Interviewer: The target is a DUF6265 domain-containing protein from Arenimonas: MPTTETLIRPACLAMLLLVAPCRAADTDPARPDLSWLVGDWCSPAGQTRIEEHWLLRGGVLLGLGASTRGDKLTDFEYTRIEPRGTGWVFIAQPGGAPPTEFAQADSHGQRVDFRNLAHDFPQRVSYWRDDTGLHAEIAGPGRDGEQRIGFDYTACPAD

The starting minibinder is: MIRAERLYELAEELVESDPSLSEVREILGDEVEVDGDFLYYERVGQDEEGRELVLYVEGKVDGDRLLLLPANVVEALPDGSEKFIRKYYARR

In silico complex, binder last:
């Protein structure tokens, strides 16, 4: 009885060759860089102070909005911006309410636009940064046509 | 001090009617404050158990247009802290 033993397994070399090309094929378009949003942002001096605070952790932008008058907190909002597909989604929880999502509609330079046409108001949320500071705009249908409301921030004072 | 039910009724009326700046002054009265393009109003009320409630109304003004930001009803606690009870958003 001849014993034919194939003691050498060439399959190991073939499996190494099959693995090598996969790394080069994983080049999806990069999501826009939104790190310019990070910071502590305050409204102009006035009796009511509006703040937005943004930090980047693990590829997610975490946000907190607050309105204060004197030493009273009069409103707050949890927000975040998460990766979704090849773009971002803006997620708002005013007062910790159930989330409303706004998908990225456009981005260029230091500007990003988010949209949810199923929402009553706002239907659009935008952020941009320039030499004067951080800017936000909410927009959507109003009683007299399109309504747009802007918020202009500068870096919050230290302490 | 008004009754707490009236605070809730005011908040609901404001968000359901989508008022202009002049209409919000008609609804809320003379204590509406405008500082630059920012509107502020607060009103204190009391419920049947004697708890002190506060309605906060905030808005952004653009000419004769007004965007109401969410209105909030809070409970004012004896230690000076406040607890959020209900938030109101503009509706159609």
């Amino acid at each position: 009885m001849p014993t034919t033993e194939t003691l050498i397994r060439p399959a190991c070399l073939a499996m190494l060759l099959l693995v090598a090309p996969c790394r080069a094929a994983d080049t999806d378009p990069a999501r826009p860089d939104l790190s310019w949003l990070v910071g502590d942002w305050c409204s102009p001096a006035g009796q009511t102070r509006i703040e937005e605070h943004w930090l980047l952790r693990g590829g997610v932008l975490l946000g907190l909005g607050a309105s204060t008058r004197g030493d009273k907190l009069t409103d707050f909002e949890y927000t975040r911006i998460e990766p979704r597909g090849t773009g971002w989604v803006f997620i708002a929880q005013p007062g910790g309410a159930p989330p409303t999502e706004f998908a990225q509609a456009d981005s260029h330079g230091q500007r990003v636009d988010f949209r949810n046409l199923a929402h009553d108001f706002p239907q659009r949320v935008s952020y941009w940064r320039d030499d004067t500071g951080l800017h936000a705009e909410i927009a959507g249908p109003g009683r007299d046509g399109e309504q747009r409301i802007g918020f202009d921030y500068t870096a919050c004072p230290a302490d | 001090m008004i009754r707490a039910e009236r605070l809730y009724e005011l908040a609901e009326e404001l968000v359901e009617s989508d008022p202009s700046l002049s209409e919000v002054r008609e609804i809320l009265g003379d204590e509406v404050e405008v500082d630059g393009d920012f509107l502020y109003y607060e009103r204190v009320g009391q419920d049947e158990e004697g708890r002190e409630l506060v309605l906060y109304v905030e808005g952004k003004v653009d000419g004769d247009r007004l965007l109401l930001l969410p209105a909030n009803v809070v409970e004012a606690l004896p230690d000076g802290s406040e607890k959020f009870i209900r938030k109101y958003y503009a509706r159609r």

Designer: All the structures and binding effects here come from computation, not measurement.

Interviewer: Is p.Ser20Tyr + p.Glu23Trp predicted to be a gain-of-affinity mutant?

Designer: No, predicted affinity falls sharply. The binder's Glu23, in its second helix, forms a salt bridge with the target's Arg143, which loop residue Ser20 only grazes. The mutant has no reliable modelled placement. Lost charge pairing or added bulk could be responsible.

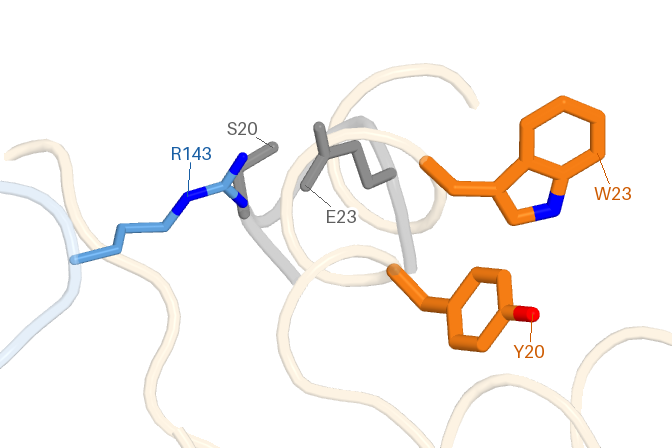
p.Ser20Tyr + p.Glu23Trp laid onto the earlier design's pose near target Arg143, with old side chains gray, new ones orange and target residues blue. The close-ups each come from a single predicted structure, whose polar contacts are dashed; the text goes by what most predictions agree on, which may be fewer bonds.

Interviewer: I'm deciding whether to order p.Glu23Asn. Should I expect it to bind better or worse than the current lead?

Designer: Much worse; predicted binding drops, again without a dependable pose. Asparagine is small and neutral, which suggests that losing the charge opposite target Arg143 is damaging even without extra bulk.

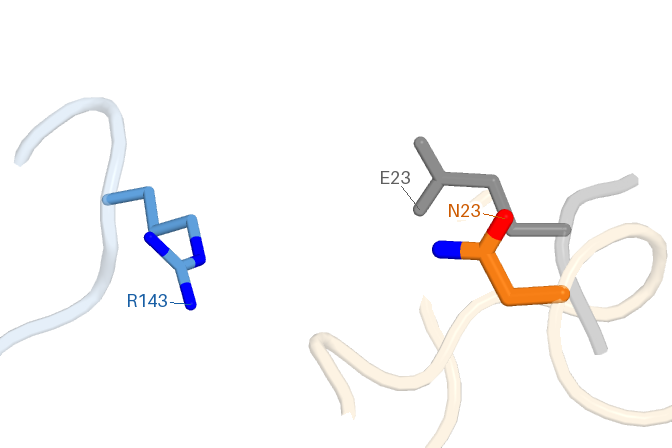
p.Glu23Asn near target Arg143.

Interviewer: What's the predicted binding verdict on p.Glu82Asp?

Designer: Unfavorable: weaker binding. Glu82, in the binder's sixth strand, brushes target Lys72 and Leu73. Aspartate gains a salt bridge to that lysine, but binder Asn72 loses its hydrogen bond to target Asp75, and binder Leu67 leaves target Gln147. Those losses may outweigh the new bridge.

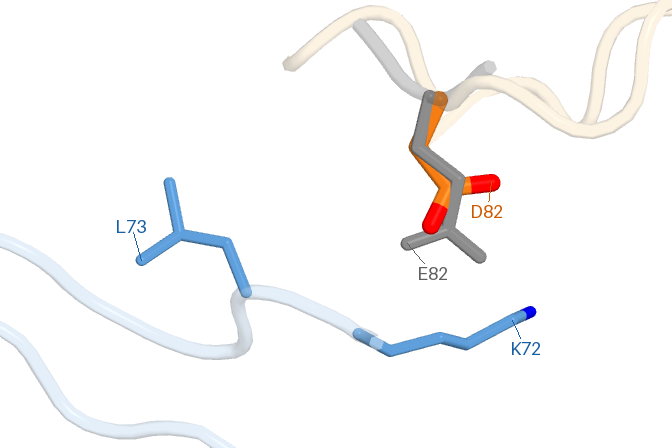
p.Glu82Asp beside target Lys72 and Leu73.

Interviewer: Does p.Glu58Ala + p.Asn72His raise predicted affinity?

Designer: No, it reduces it greatly. Glu58, in the binder's third strand, hydrogen-bonds to target Thr74, while Asn72 in the fifth bonds to that threonine's backbone and to target Asp75. No convincing complex emerges after the change. Disturbing this polar network is a plausible cause, but I can't single out either substitution.

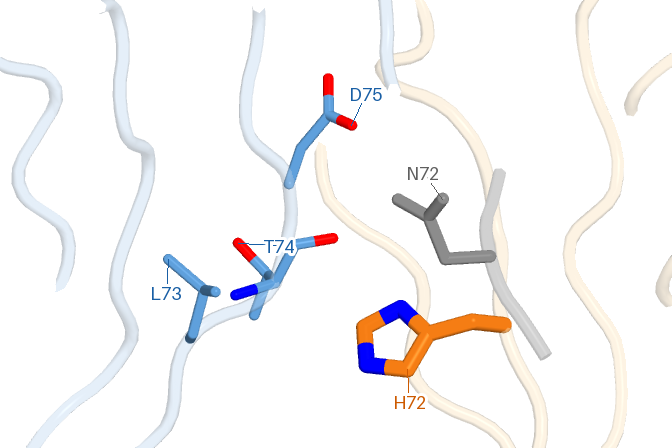
p.Asn72His beside target Leu73, Thr74 and Asp75.

Interviewer: Would p.Phe38Gln + p.Glu58Gln be expected to bind better or worse?

Designer: Worse; predicted binding drops. Phe38, in the binder's second strand, rests against target Thr48 and Ile50. Glutamine there keeps touching Thr48 and bonds to its backbone, but loses Ile50. Binder Gln58 retains the bond to target Thr74 while removing a negative charge near target Asp75. I suspect the lost hydrophobic contact, though the substitutions come together.

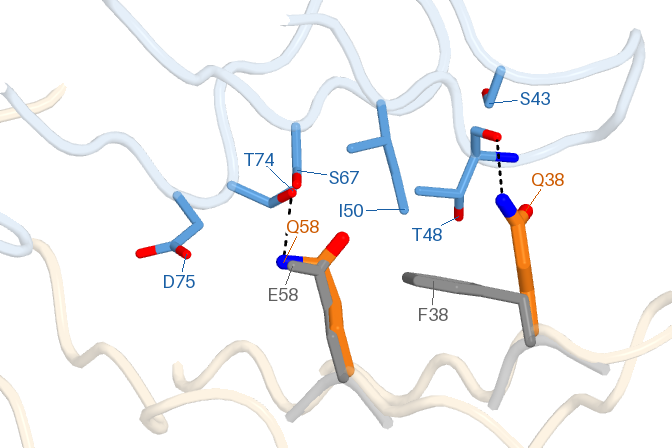
p.Phe38Gln + p.Glu58Gln with target Thr48, Ile50, Thr74 and Asp75.

Interviewer: What's the computed verdict on p.Glu42Pro + p.Glu58His?

Designer: Strongly unfavorable: much weaker predicted binding, with no trustworthy pose. Binder Glu42, in the second strand, pairs with target Lys72. Proline removes that charge and generally suits strands poorly, while histidine puts a ring next to target Thr74. Either could do the damage.

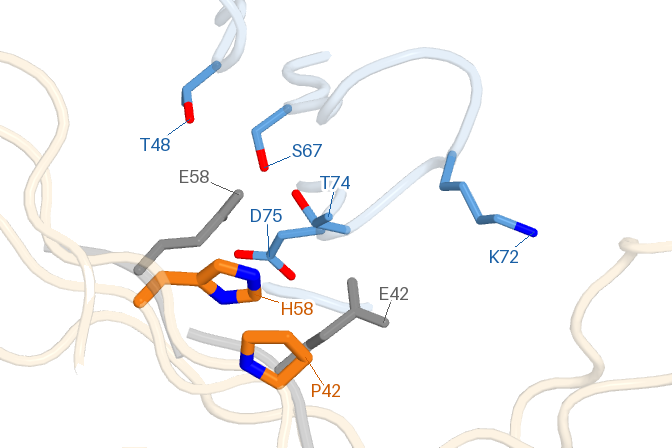
p.Glu42Pro + p.Glu58His near target Lys72, Thr74 and Asp75.

Interviewer: Is p.Glu58Met a gain-of-affinity substitution in the predictions?

Designer: No, it reduces affinity. Methionine trades the hydrogen bond to target Thr74 for packing against target Thr48, Ser67 and Thr74. Meanwhile, binder Lys60, Asn72 and Phe84 lose contacts with target Phe151, Asp75 and Thr74, respectively. A long, nonpolar side chain may unsettle its neighbors in this hydroxyl-rich spot.

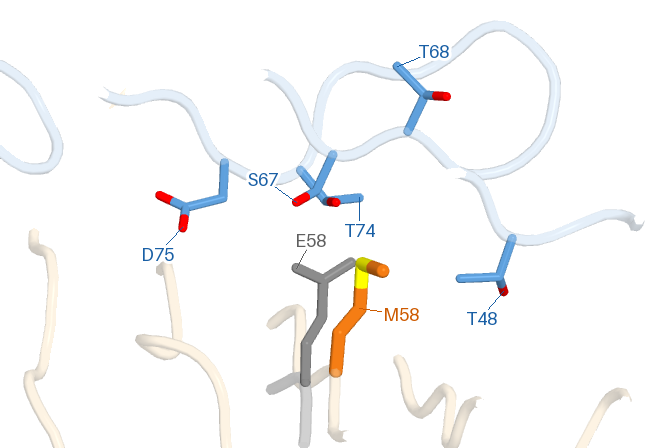
p.Glu58Met among target Thr48, Ser67, Thr74 and Asp75.

Interviewer: Suppose I order p.Glu42Ala + p.Asp62Glu. Is it predicted to bind better or worse?

Designer: Far worse; the modelled binder finds no settled position. Alanine cannot keep Glu42's salt bridge to target Lys72. Binder Asp62, in the third strand, has no lasting target contact, but that doesn't establish that lengthening it is harmless.

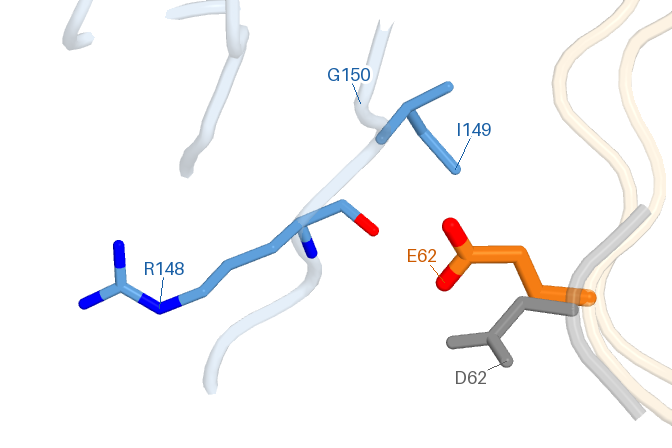
p.Asp62Glu near target Arg148, Ile149 and Gly150.

Interviewer: What binding verdict do the predictions give p.Asp35Lys?

Designer: Very unfavorable: much weaker binding. Asp35, in the binder's first strand, hydrogen-bonds to the backbone of target Gln47. Lysine is longer, positive and unable to accept a hydrogen bond through its side chain, which may explain why no reliable complex appears.

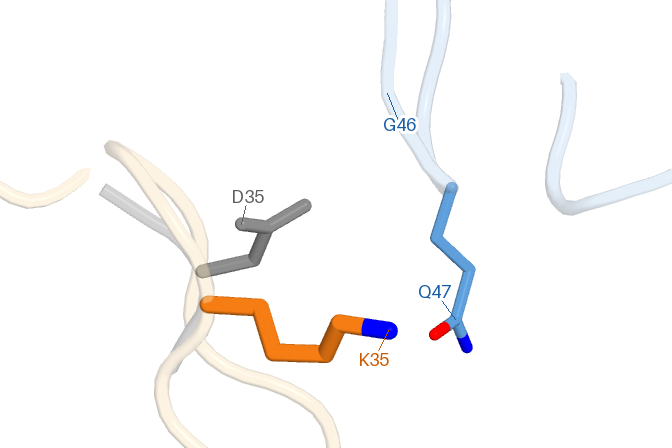
p.Asp35Lys beside target Gly46 and Gln47.

Interviewer: Does p.Asp62Ala gain affinity?

Designer: No, predicted affinity drops steeply and the pose becomes uncertain. Since binder Asp62 holds no steady contact with the target, contacts don't explain this. It might support the binder's own shape. It also means I can't assume Glu42 was responsible in the earlier pair.

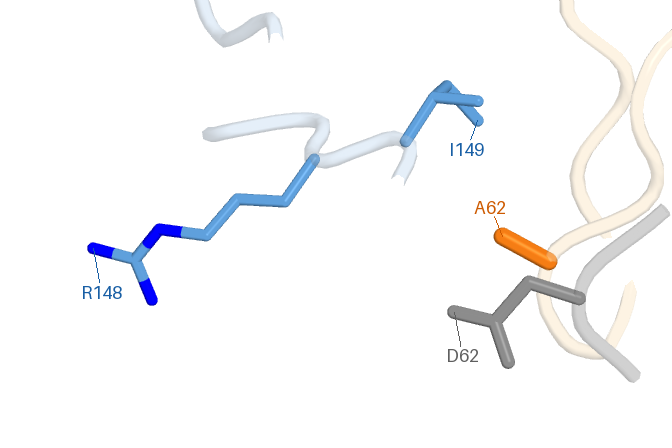
p.Asp62Ala near target Arg148 and Ile149.

Interviewer: Should I expect better or worse binding from p.Tyr40Phe + p.Leu67Phe?

Designer: Better; predicted binding improves, and this becomes the current lead. In the binder's second strand, Phe40 keeps tyrosine's contact with target Arg69 and adds target Thr74. In the fourth, Phe67 meets the same target residues as leucine: Phe121, Ile138, Gln147 and Ile149. A larger aromatic side chain may fill that mostly hydrophobic patch better, but the credit belongs to the pair.

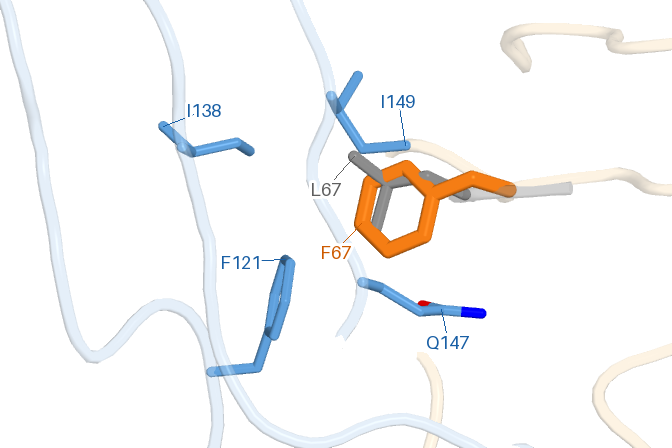
p.Leu67Phe against target Phe121, Ile138, Gln147 and Ile149.

Interviewer: What's the predicted verdict on p.Glu33Lys + p.Lys87Gly?

Designer: Unfavorable: far weaker binding. Glu33, in the binder's first strand, forms a salt bridge with target Arg69; lysine brings a like charge and hardly reaches it. Lys87, in the sixth strand, pairs with target Asp75 and lies against target Pro94, and glycine keeps neither contact. Both charge pairings vanish, so their separate costs are unknown.

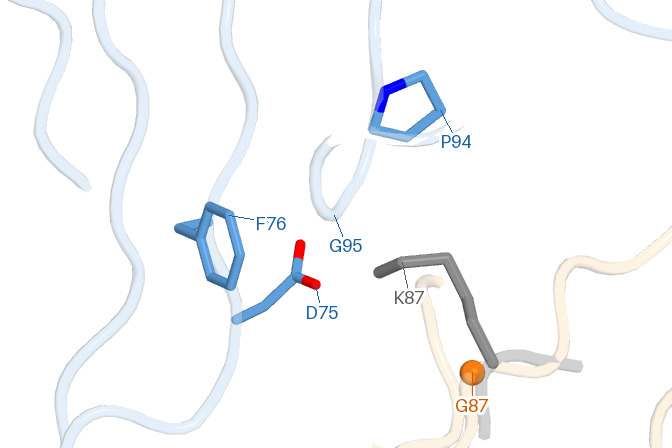
p.Lys87Gly near target Asp75, Phe76, Pro94 and Gly95.

Interviewer: Is p.Ser20Thr + p.Glu58Gln a gain-of-affinity mutant?

Designer: Yes, predicted affinity improves, making it the current lead. Binder Thr20, like serine, only skims target Arg143. Gln58 preserves the hydrogen bonds that glutamate makes in the previous lead, to target Ser67 and Thr74, without the like charge beside target Asp75. Relieving that repulsion is a reasonable explanation, although Thr20 may contribute.

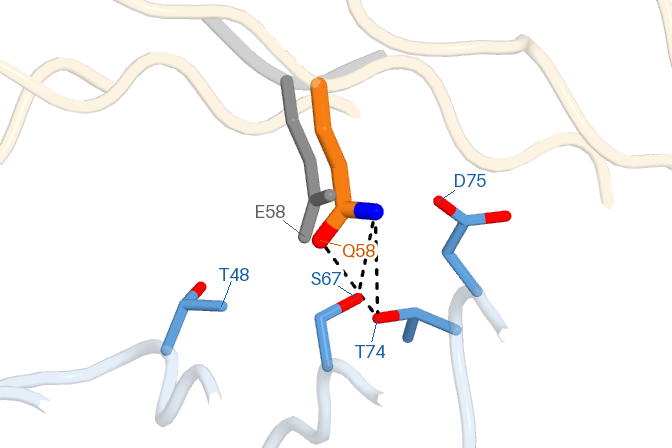
p.Glu58Gln with target Thr48, Ser67, Thr74 and Asp75.

Interviewer: If I order p.Pro70Ser, is it expected to bind better or worse?

Designer: Neither, it's predicted to be about the same, so the current lead stays. Serine in this binder loop sits more closely against target Asp75 than proline does. Elsewhere, binder Leu69 gains contact with target Phe151, while binder Gln58 loses its bond to target Ser67. The gains and losses may simply cancel.

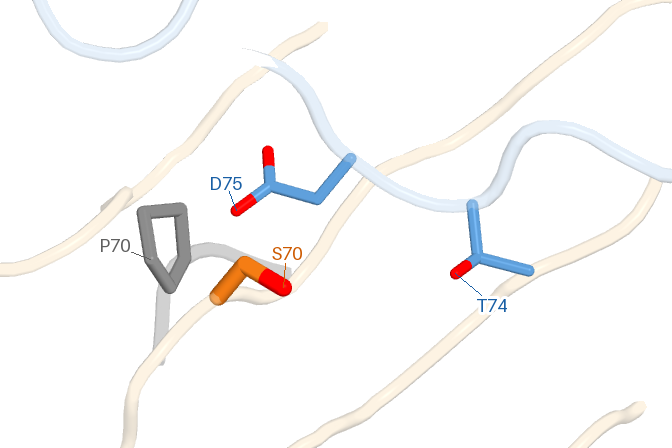
p.Pro70Ser beside target Thr74 and Asp75.

Interviewer: What's the verdict on p.Phe38Tyr?

Designer: Unfavorable: weaker predicted binding. The ring still lies against target Thr48 and Ile50, but binder Gln58 loses its bond to target Ser67. The added hydroxyl gains no hydrogen bond to the target. Together with the glutamine mutant, this suggests the site prefers a nonpolar side chain.

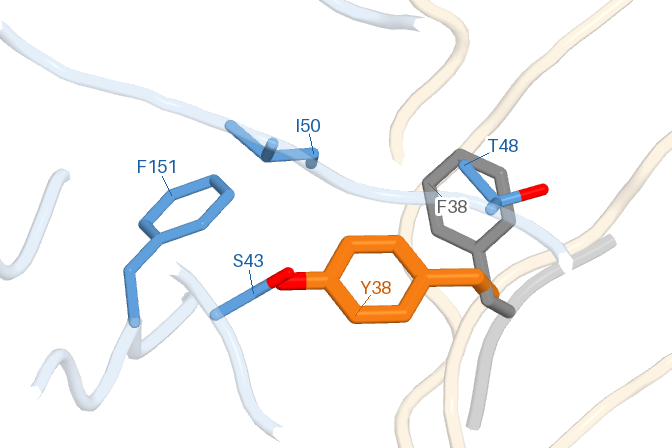
p.Phe38Tyr with target Ser43, Thr48, Ile50 and Phe151.

Interviewer: Does p.Phe40Tyr + p.Phe67Leu increase computed affinity?

Designer: No, it reduces it. This restores the starting residues at both binder positions. Tyr40 still meets target Arg69, and Leu67 touches target Ile138 in addition to Phe121 and Ile149, so the local contacts don't explain the drop. Binder Gln58 again loses target Ser67. The result supports the phenylalanine pair without separating its members.

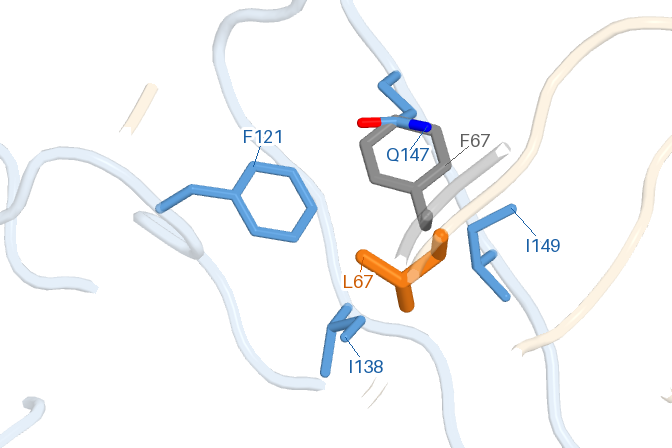
p.Phe67Leu against target Phe121, Ile138, Gln147 and Ile149.

Interviewer: Would p.Gln58Asn + p.Phe84Ile bind better or worse than the current lead?

Designer: Much worse; predicted binding drops. The shorter Asn58 loses the hydrogen bonds to target Ser67 and Thr74. Phe84, in the binder's sixth strand, spreads across target Leu73, Thr74, Asp75 and Phe76, whereas isoleucine merely grazes Phe76. Losing that broad ring contact could be costly, though neither substitution is isolated.

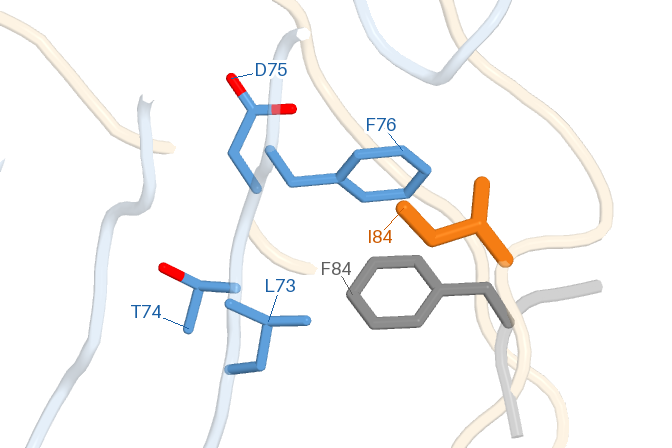
p.Phe84Ile beside target Leu73, Thr74, Asp75 and Phe76.

Interviewer: What's the predicted binding verdict on p.Gln58Thr?

Designer: Favorable: stronger binding, and it becomes the current lead. Threonine gives up glutamine's bonds to target Ser67 and Thr74 and only lightly touches target Thr48 and Thr74, while binder Phe38 gains contact with target Ser43. Those hydrogen bonds therefore look dispensable. A compact, neutral residue that suits strands may let its neighbors settle better, but the contacts alone don't establish that.

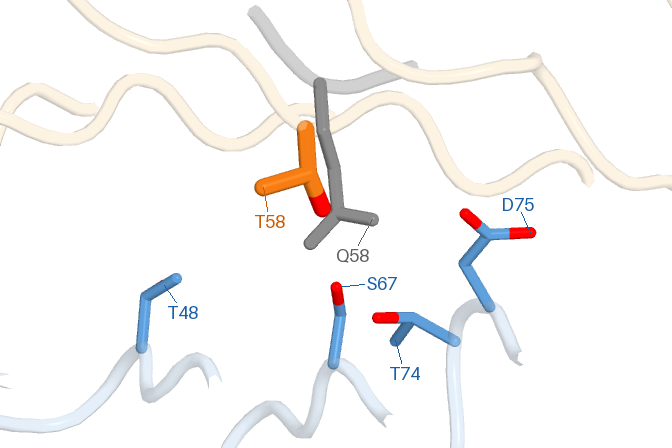
p.Gln58Thr with target Thr48, Ser67, Thr74 and Asp75.

Interviewer: Which design comes out best overall?

Designer: The one carrying p.Ser20Thr + p.Tyr40Phe + p.Glu58Thr + p.Leu67Phe relative to the start. It is predicted to bind far better, with a well-defined modelled interface. Its sequence is: MIRAERLYELAEELVESDPTLSEVREILGDEVEVDGDFLFYERVGQDEEGRELVLYVTGKVDGDRLFLLPANVVEALPDGSEKFIRKYYARR

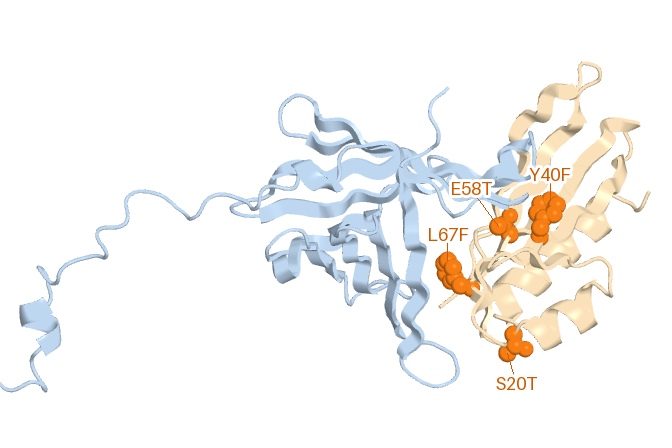
The final complex, with the target pale blue, the binder pale orange and side chains that differ from the start as orange spheres.

Interviewer: What does this target want from a binder?

Designer: The predictions favor aromatic contacts supported by matched charges. Binder Phe38 covers target Thr48 and Ile50, Phe40 lies against target Arg69, Phe67 occupies the patch around target Phe121, Ile138, Ile149 and Phe151, and Phe84 meets target Leu73, Thr74 and Phe76. Only position 38 has evidence from a lone substitution.

Among polar contacts, they most clearly favor binder Glu23 opposite target Arg143 and binder Asp35 at the backbone of target Gln47. With less direct support, they favor keeping binder Glu33 opposite target Arg69, and binder Asn72 and Lys87 at target Asp75. Binder position 58 does best with small, neutral threonine.

They disfavor polar groups at binder position 38, methionine at 58, shortening Glu82, and removing or reversing the paired charges. They also favor retaining binder Asp62, even though it makes no steady contact with the target.